Mutating an antibody Fv against a PqqD family protein

The starting design was an antibody Fv that set its CDR-H3 against the helices of a PqqD family protein from Phascolarctobacterium and laid its CDR-L1 along a neighbouring strand. All structures and outcomes described here are computed predictions, and none was measured in a laboratory.

Target sequence: MQYIKYSNIDISTYGDIYVVSIGNDADGLFSVSESAAILLRKLDEVKTYDELVREILLNYNIDESIARKDLNDFLKQMIDLKIIKQF

Starting design: VH: EVQLVESGGGLVQPGGSLRLSCAASGFTISYYSMHWVRQAPGKGLEWVGALRLNGKTVYNSNLKSRFTISRDTSKNTVYLQMNSLRAEDTAVYYCARVGSFLFDNYLTYWGQGTLVTVSS VL: DIQMTQSPSSLSASVGDRVTITCRASESILIDVSWYQQKPGKAPKLLIYNANFLESGVPSRFSGSGSGTDFTLTISSLQPEDFATYYCKQYLSIPFTFGQGTKVEIK

Structure prediction before any mutation:
């Protein structure tokens, strides 16, 4: 499975807040955590599921099983919100 | 199983100090944002602050910097240090954890709370 | 600070009723709203996050909708265990703020 963020999705930083938006719309869609923002910025390029897991494990000292569970929930949400495309 | 157990509540006089503890089990506390939320008797919920994944703390500025959130990773415990306590600080204090390290602003797991009573 | 105003403050309903609770933000909060259920003497329980996502283990009779400033929690067929107080919470801007609560009582 491969993933990419849609090209019209931007992530902007306002102080400590990371906001996901579509295109040039000054209004955002929703805010995300810092860790989620980092992961979404990696998805400017095509990534496999295993590459995303490795990215998490390199930056956070957590169990792989927890990383996989939390990544699965994240990917499902981002696909449903039409932020990430799966192919 | 994720569990959160608050302790350290009790009766304290105005101007006093108190430290609340939130003992966590079933997860490593340093990989999740941890929040404190309070509820005065018969009132609604008020967010107190958070200790984020990266160790940064954020607070409800309406509490005028009287509270400090910290953790001890060796004890898997989060603390709320409360100083210069006032009658309006009387509340049940809850600790809460987010659902994942990727979602850190909505509160999935809650303790049962500990009561702080500030009165003379 | 962003104020969250819930409506109504309380309501009476019968088992099987469709219940609608609204939450209005004083400024746009995108979809950064969560809904909590609280029973007397208990901690809050998360029901809905990001406006319309159902938390794991929450019955499907609960649903959320809205974006911007106006949000709705709906219980499609009220059950005896649903009599509780419900809170919305915004998490776009610090301090995070809750609505004042909506108490759902037996008619």
């Amino acid at each position: 499975m491969q993933y990419i963020k849609y090209s019209n999705i931007d992530i902007s930083t306002y102080g400590d807040i990371y906001v996901v938006s579509i295109g040039n719309d000054a209004d955002g869609l929703f805010s995300v955590s810092e860790s989620a923002a980092i992961l979404l910025r990696k998805l400017d390029e095509v990534k496999t599921y295993d590459e995303l897991v490795r990215e998490i494990l390199l930056n956070y000292n957590i169990d792989e099983s927890i990383a996989r569970k939390d990544l699965n929930d994240f990917l499902k949400q981002m696909i449903d919100l039409k932020i990430i495309k799966q192919f | 199983e994720v569990q959160l157990v608050e302790s350290g509540g009790g009766l304290v006089q105005p101007g006093g100090s108190l430290r609340l503890s939130c003992a966590a089990s079933g997860f490593t506390i340093s990989y999740y944002s941890m929040h404190w939320v309070r509820q005065a008797p018969g009132k609604g919920l008020e967010w107190v602050g958070a200790l984020r994944l990266n160790g940064k703390t954020v607070y409800n500025s309406n509490l005028k910097s009287r509270f400090t959130i910290s953790r001890d990773t060796s004890k898997n415990t989060v603390y709320l240090q409360m100083n210069s306590l006032r009658a309006e600080d009387t509340a049940v204090y809850y600790c809460a954890r987010v659902g994942s390290f990727l979602f850190d602003n909505y509160l999935t797991y809650w303790g049962q709370g500990t009561l702080v009573t500030v009165s003379s | 600070d962003i104020q969250m105003t819930q409506s109504p403050s309380s309501l009476s309903a019968s088992v099987g009723d469709r219940v609608t609770i609204t939450c209005r933000a004083s400024e746009s909060i995108l979809i950064d709203v969560s809904w909590y259920q609280q029973k007397p003497g208990k901690a809050p329980k998360l029901l809905i996050y990001n406006a319309n996502f159902l938390e794991s283990g929450v019955p499907s009779r609960f649903s959320g909708s809205g974006s911007g400033t106006d949000f709705t929690l709906t219980i499609s067929s009220l059950q005896p265990e649903d009599f509780a107080t419900y809170y919305c919470k915004q998490y776009l801007s610090i301090p995070f703020t809750f609505g004042q609560g909506t108490k759902v009582e037996i008619k």

Residues are numbered sequentially along each chain, and binder residues carry the prefix VH or VL. At the centre, VH F101 lay against target S35, I56, Y60, I62 and D70, while VH L102 met target S35, A36, L39, D70 and F74. Their backbones formed hydrogen bonds to target S35 and S33, respectively. Along the strand, VL L30 covered target G28, L29 and F30, and VL D32 hydrogen-bonded to target S31. VH Y31 reached target N61 on one flank, and VL F53 rested on target Q77, D80 and L81 on the other. Each step was compared with the parent, meaning the best design up to that point.

1. VL L30I lowered predicted affinity. Isoleucine at this CDR-L1 position touched target G28, L29 and F30 just as leucine had, and VL D32 added a contact with target F30. The contacts did not explain the loss, although branching closer to the backbone may have fitted the strand less well.

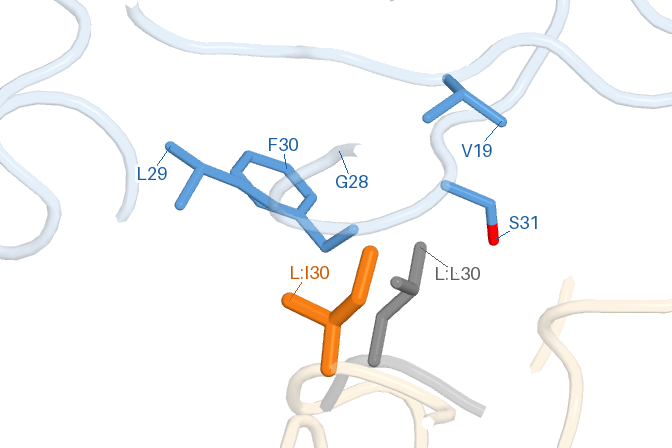
VL L30I is shown beside target G28, L29 and F30, with the old side chain gray, the new one orange and the target residues blue. Only one of the repeated predictions is pictured each time, with dashes for its possible hydrogen bonds; a bond that most other predictions lack is treated as absent in the text.

2. VH R52Y and VL D32N together left predicted affinity about the same, and the parent was kept. In CDR-H2, arginine had made no steady contact, and tyrosine only grazed target D16 and I17. In CDR-L1, asparagine kept the hydrogen bond to the backbone of target S31 and met target F30, but lost the bond to the serine side chain. A new bond from the VH F101 backbone to target S33 may have offset that loss.

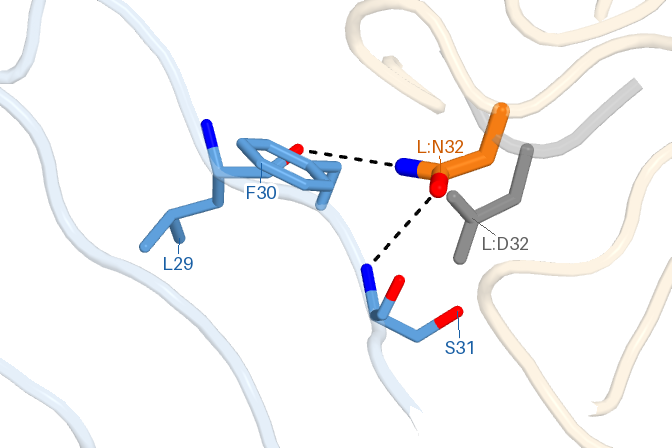
VL D32N is shown with target L29, F30 and S31.

3. VH S100E was expected to hurt. The small, neutral serine in CDR-H3 had sat against target D70. Glutamate reached target D73 as well, placing its negative charge near these aspartates, and repulsion probably outweighed the added contact.

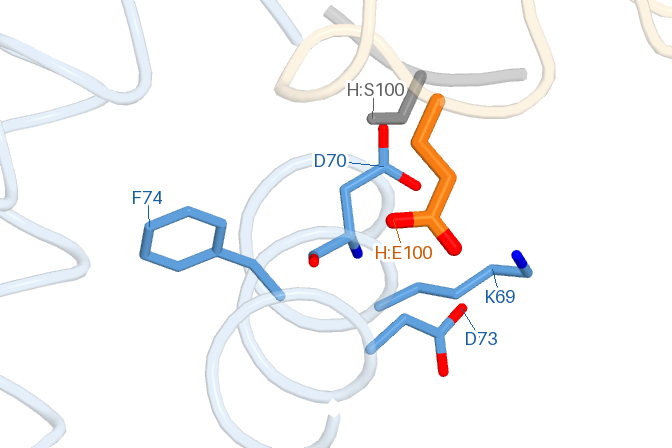
VH S100E is shown with target K69, D70, D73 and F74.

4. With VL D32Y, predicted affinity fell. Tyrosine leaned on target F30 but gave up the aspartate's hydrogen bonds to target S31. VL L30 also lost touch with target F30, and VL N50 lost its bond to target Q77, suggesting that the bulky ring disturbed its neighbours.

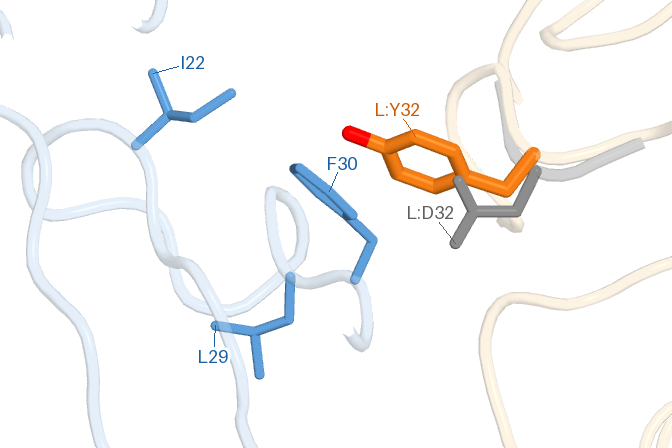
VL D32Y is shown near target I22, L29 and F30, with the old binder superimposed on the new pose.

5. VH N54R made little difference to predicted affinity. This CDR-H2 position exchanged a hydrogen bond to target E34 for contact with target Y60, while VH L102 drew away from target A36. Despite its positive charge, the arginine formed no salt bridge with the glutamate.

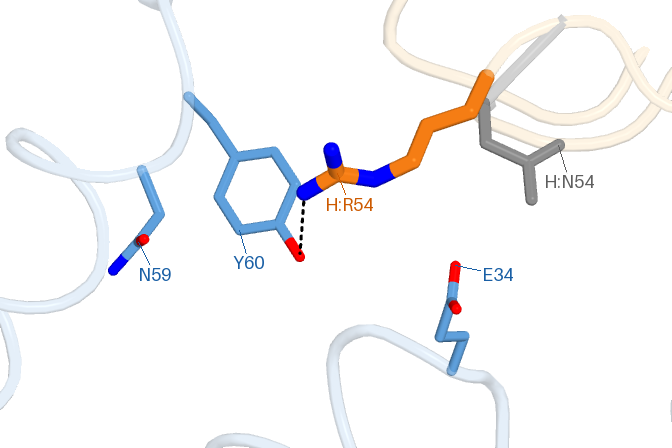
VH N54R is shown with target E34, N59 and Y60.

6. VL Y49S was expected neither to help nor to hurt. The framework tyrosine had touched target Q77, whereas the shorter serine had no lasting partner, and VL F53 lost contact with target D80. These contacts apparently contributed little.

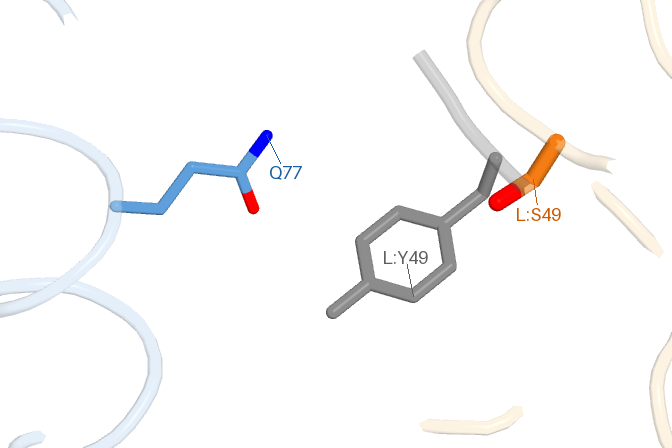
VL Y49S is shown near target Q77.

7. Predicted affinity held roughly level with VH N54H. Histidine only brushed target E34 and Y60, and the asparagine's hydrogen bond disappeared. Taken with step 5, this suggested that the bond to target E34 was dispensable.

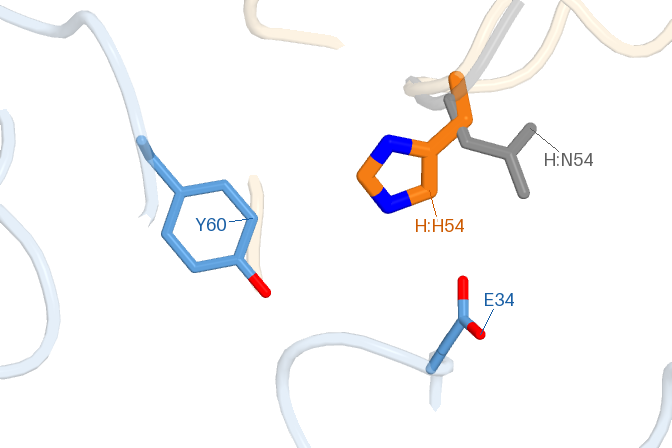
VH N54H is shown with target E34 and Y60.

8. Combining VH L102R with VL D32L reduced predicted affinity. Arginine kept backbone bonding to target S33 and lay against target D73 and F74, but left target S35, A36, L39 and D70. The new VL leucine could not reproduce the hydrogen bonds to target S31. The binder shifted, and VH F101 lost target Y60 and I62. Either mutation could have been responsible, since one put charge at a hydrophobic site and the other removed a polar partner.

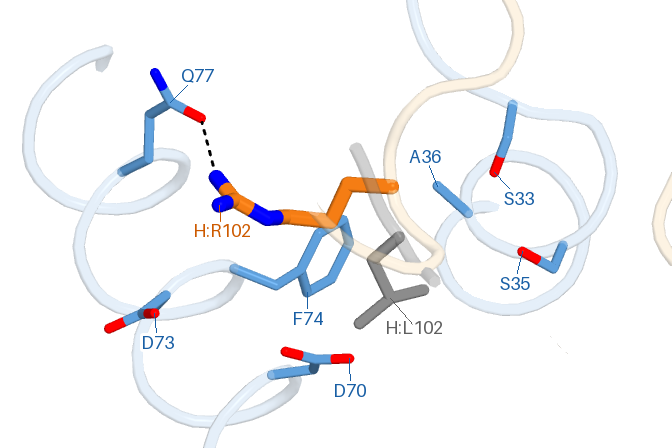
VH L102R is shown with target S33, S35, A36, D70, D73 and F74.

9. VH Y32F raised predicted affinity, and this design became the parent. Before and after the mutation, the CDR-H1 ring made only glancing contact with target I66 and D70, so the contacts offered no clear explanation. Removing the hydroxyl may have made the ring easier to shield from water.

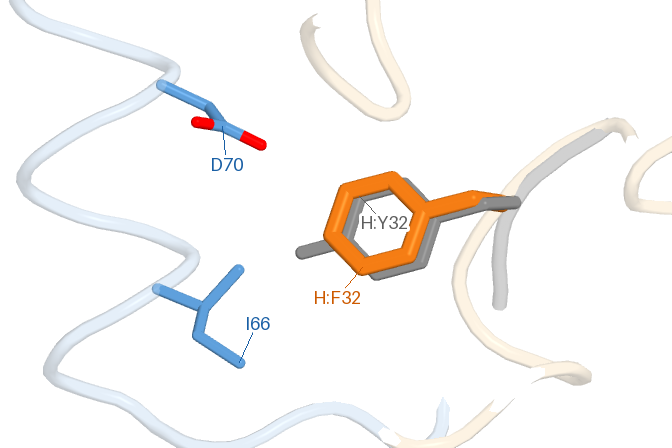
VH Y32F is shown with target I66 and D70.

10. VL D32N alone was expected to hurt. Asparagine rested against target F30 and lost the aspartate's hydrogen bonds to target S31. A new bond from the VL Y91 backbone to that serine apparently did not compensate. Unlike step 2, this step isolated the mutation, though in a different parent.

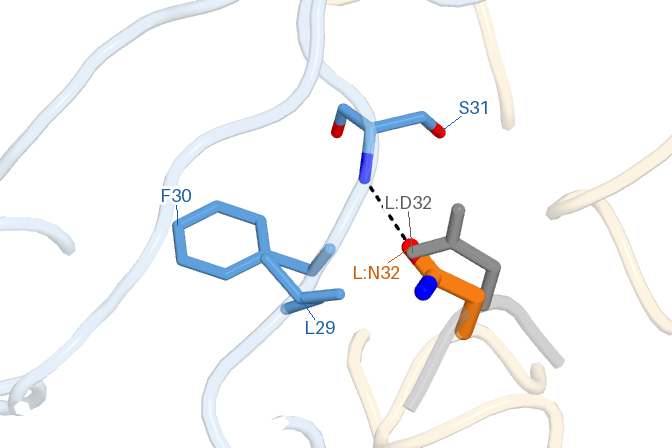
VL D32N is shown beside target L29, F30 and S31.

11. With VH F101R and VH D104Q, predicted affinity fell sharply. The phenylalanine had occupied the patch formed by target I56, Y60 and I62, and the aspartate had touched target S33. The mutant could not be placed reliably, so its contacts were unknown. Replacing a central aromatic ring with a charged group was a plausible cause, but the mutations were not separated.

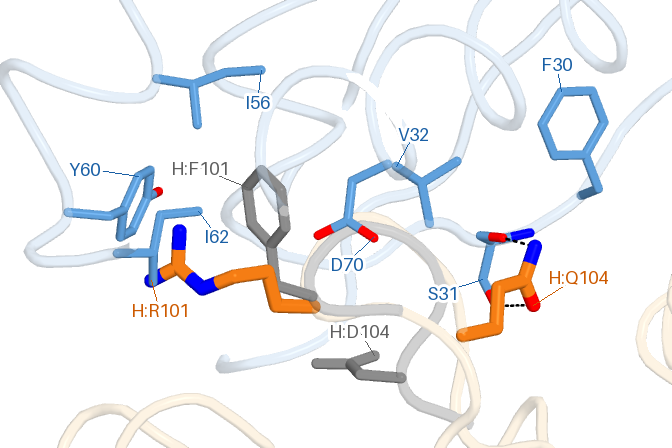
VH F101R and VH D104Q are shown with target F30, S31, V32, I56, Y60, I62 and D70.

12. VH F103Y left predicted affinity essentially unchanged and was not kept. The CDR-H3 phenylalanine had spanned target D73, F74 and Q77. Tyrosine retained only target Q77 and hydrogen-bonded to it, while VL N50 lost its own bond to that residue. The gains and losses seemed to cancel.

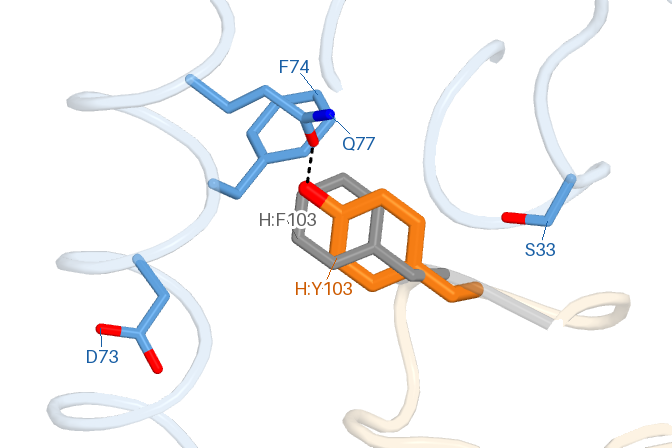
VH F103Y is shown with target S33, D73, F74 and Q77.

13. VH F101V paired with VH L102V was expected to hurt greatly. The original side chains had stretched across the helices, from target I56 and Y60 to target L39 and F74, and no dependable arrangement emerged without them. Valine is also hydrophobic, so size and shape probably mattered at one or both positions.

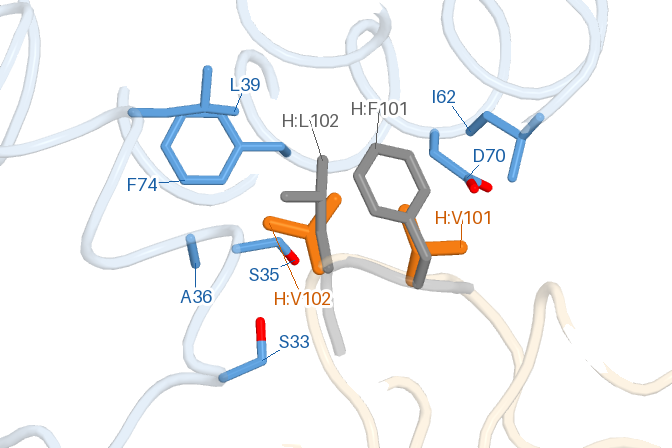
VH F101V and VH L102V are shown with target S35, A36, L39, I62, D70 and F74.

14. Predicted affinity dropped with VL F53N. The CDR-L2 ring had covered target Q77, D80 and L81, whereas asparagine scarcely reached target Q77. The smaller, polar side chain presumably left this stretch of helix, including its leucine, more exposed.

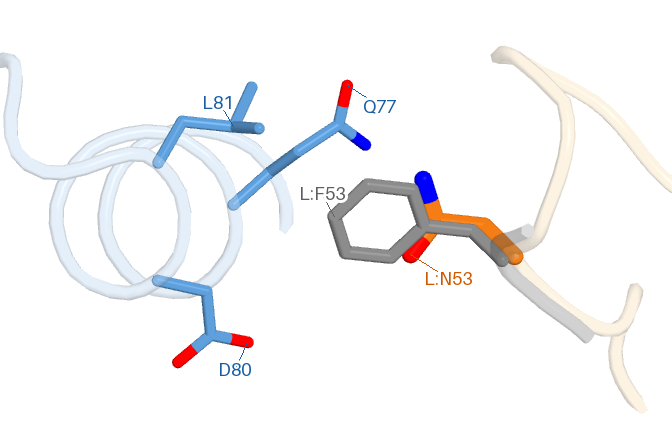
VL F53N is shown with target Q77, D80 and L81.

15. VH Y31W was expected to help, and it joined VH Y32F in the parent. Tyrosine had contacted target N61 and I62. Tryptophan hydrogen-bonded to the backbone of target N61 and spread over target I62, D63 and I66, while VH F32 settled against target I66. The indole seemed to suit this junction of loop and helix by combining a broad face with a hydrogen-bond donor.

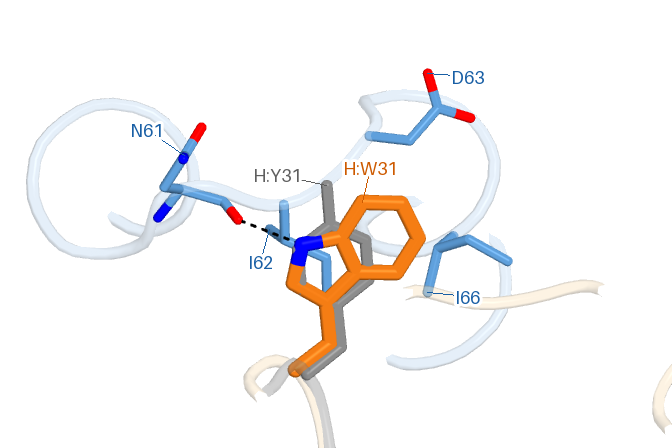
VH Y31W is shown with target N61, I62, D63 and I66.

16. VH F101S and VL L92I together lowered predicted affinity. Serine kept the backbone bonds to target S35 and D70 and added a side-chain bond to the latter, but the ring's packing against target I56, Y60 and I62 vanished. The CDR-L3 residue only skimmed target I17 and S31 in either form. Loss of the ring was therefore the likelier cause, although it was not tested alone.

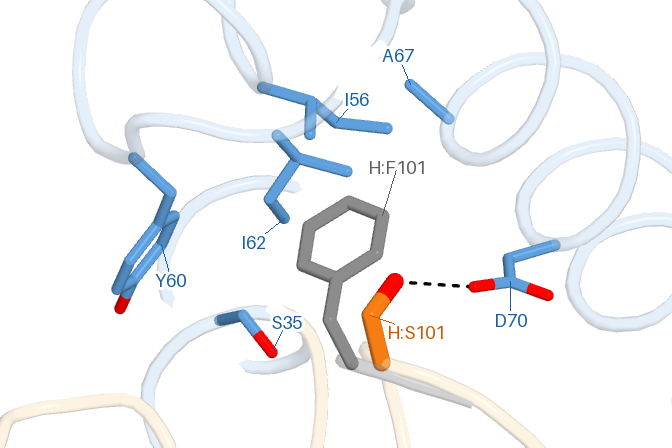
VH F101S is shown with target S35, I56, Y60, I62 and D70.

17. When VL D32N was made in the current parent, predicted affinity fell again. Aspartate had touched target F30 and bonded to the backbone and side chain of target S31, while asparagine kept only a faint contact with the serine. As in step 10, lost hydrogen bonding was a likely reason.

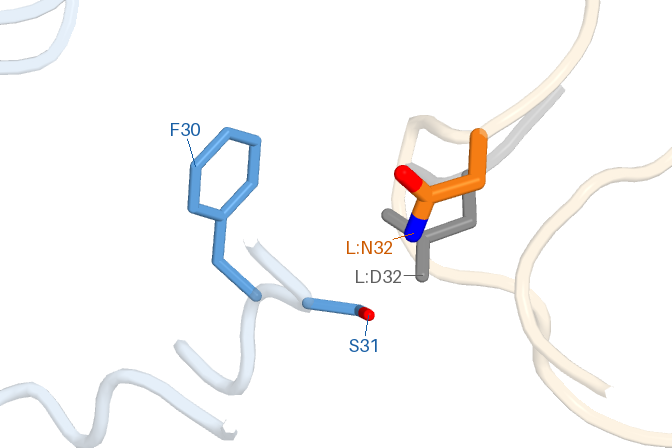
VL D32N is shown with target F30 and S31.

18. With VL L30F and VL D32N together, predicted affinity rose sharply, and both were kept. Leucine had touched target L29 and F30, and phenylalanine extended this coverage to target I22, D27 and G28. Asparagine now bonded to the backbones of target L29 and S31. VH R52 gained a bond to the backbone of target D16, and CDR-H3 gained backbone bonds to target S33 while losing contact with target L39, Y60 and D73. Since VL D32N alone had been unfavorable in the same parent, the gain depended on VL L30F. Whether the ring sufficed or cooperated with the asparagine remained untested.

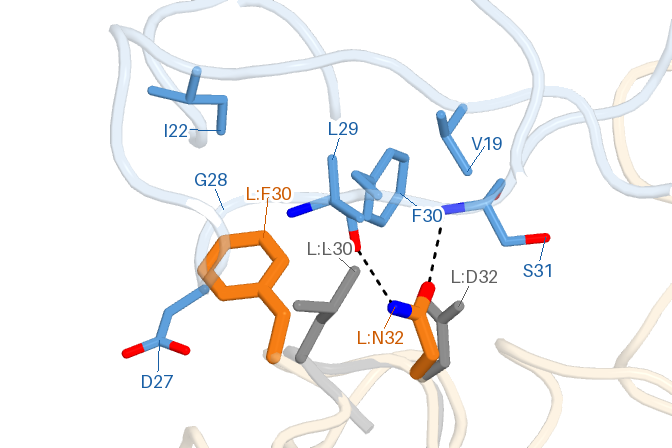
VL L30F and VL D32N are shown with target I22, D27, G28, L29, F30 and S31.

The design from step 18 was the best overall. It carried VH Y31W, VH Y32F, VL L30F and VL D32N, with a confidently modelled interface and a predicted affinity far above that of the start.

Final design: VH: EVQLVESGGGLVQPGGSLRLSCAASGFTISWFSMHWVRQAPGKGLEWVGALRLNGKTVYNSNLKSRFTISRDTSKNTVYLQMNSLRAEDTAVYYCARVGSFLFDNYLTYWGQGTLVTVSS VL: DIQMTQSPSSLSASVGDRVTITCRASESIFINVSWYQQKPGKAPKLLIYNANFLESGVPSRFSGSGSGTDFTLTISSLQPEDFATYYCKQYLSIPFTFGQGTKVEIK

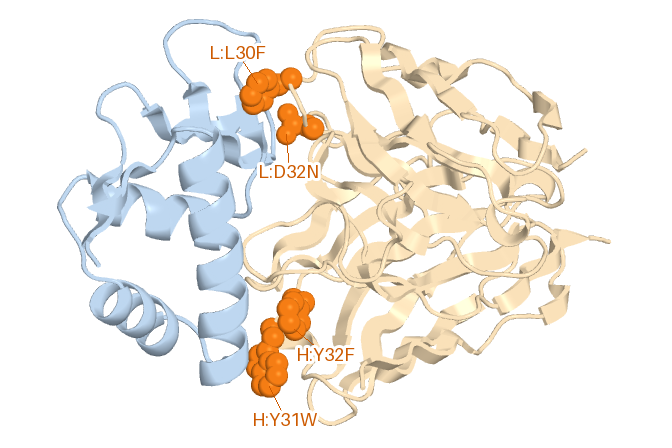
The final complex is shown with the target pale blue, the binder pale orange and the side chains that differ from the start as orange spheres.

Against this target, the predictions favored a hydrophobic centre of VH F101 and VH L102, with side chains against the helices and backbones bonded to target S33 and S35. Around it they favored aromatic rings: VH W31 and VH F32 near target I62 and I66, VL F30 over the patch around target I22 and L29, and VL F53 beside target Q77. VL position 32 did best with a compact polar residue that hydrogen-bonded to target S31, either aspartate or, alongside VL F30, asparagine. VH N54, VL Y49 and VH F103 tolerated the replacements tried.

The predictions disfavored designs that shrank or charged the central hydrophobic pair, brought an acid near target D70 and D73 from VH position 100, or traded the ring of VL F53 for a small polar group. Along the target strand, they also argued against isoleucine at VL position 30 and against bulky or nonpolar residues at VL position 32 that gave up hydrogen bonding.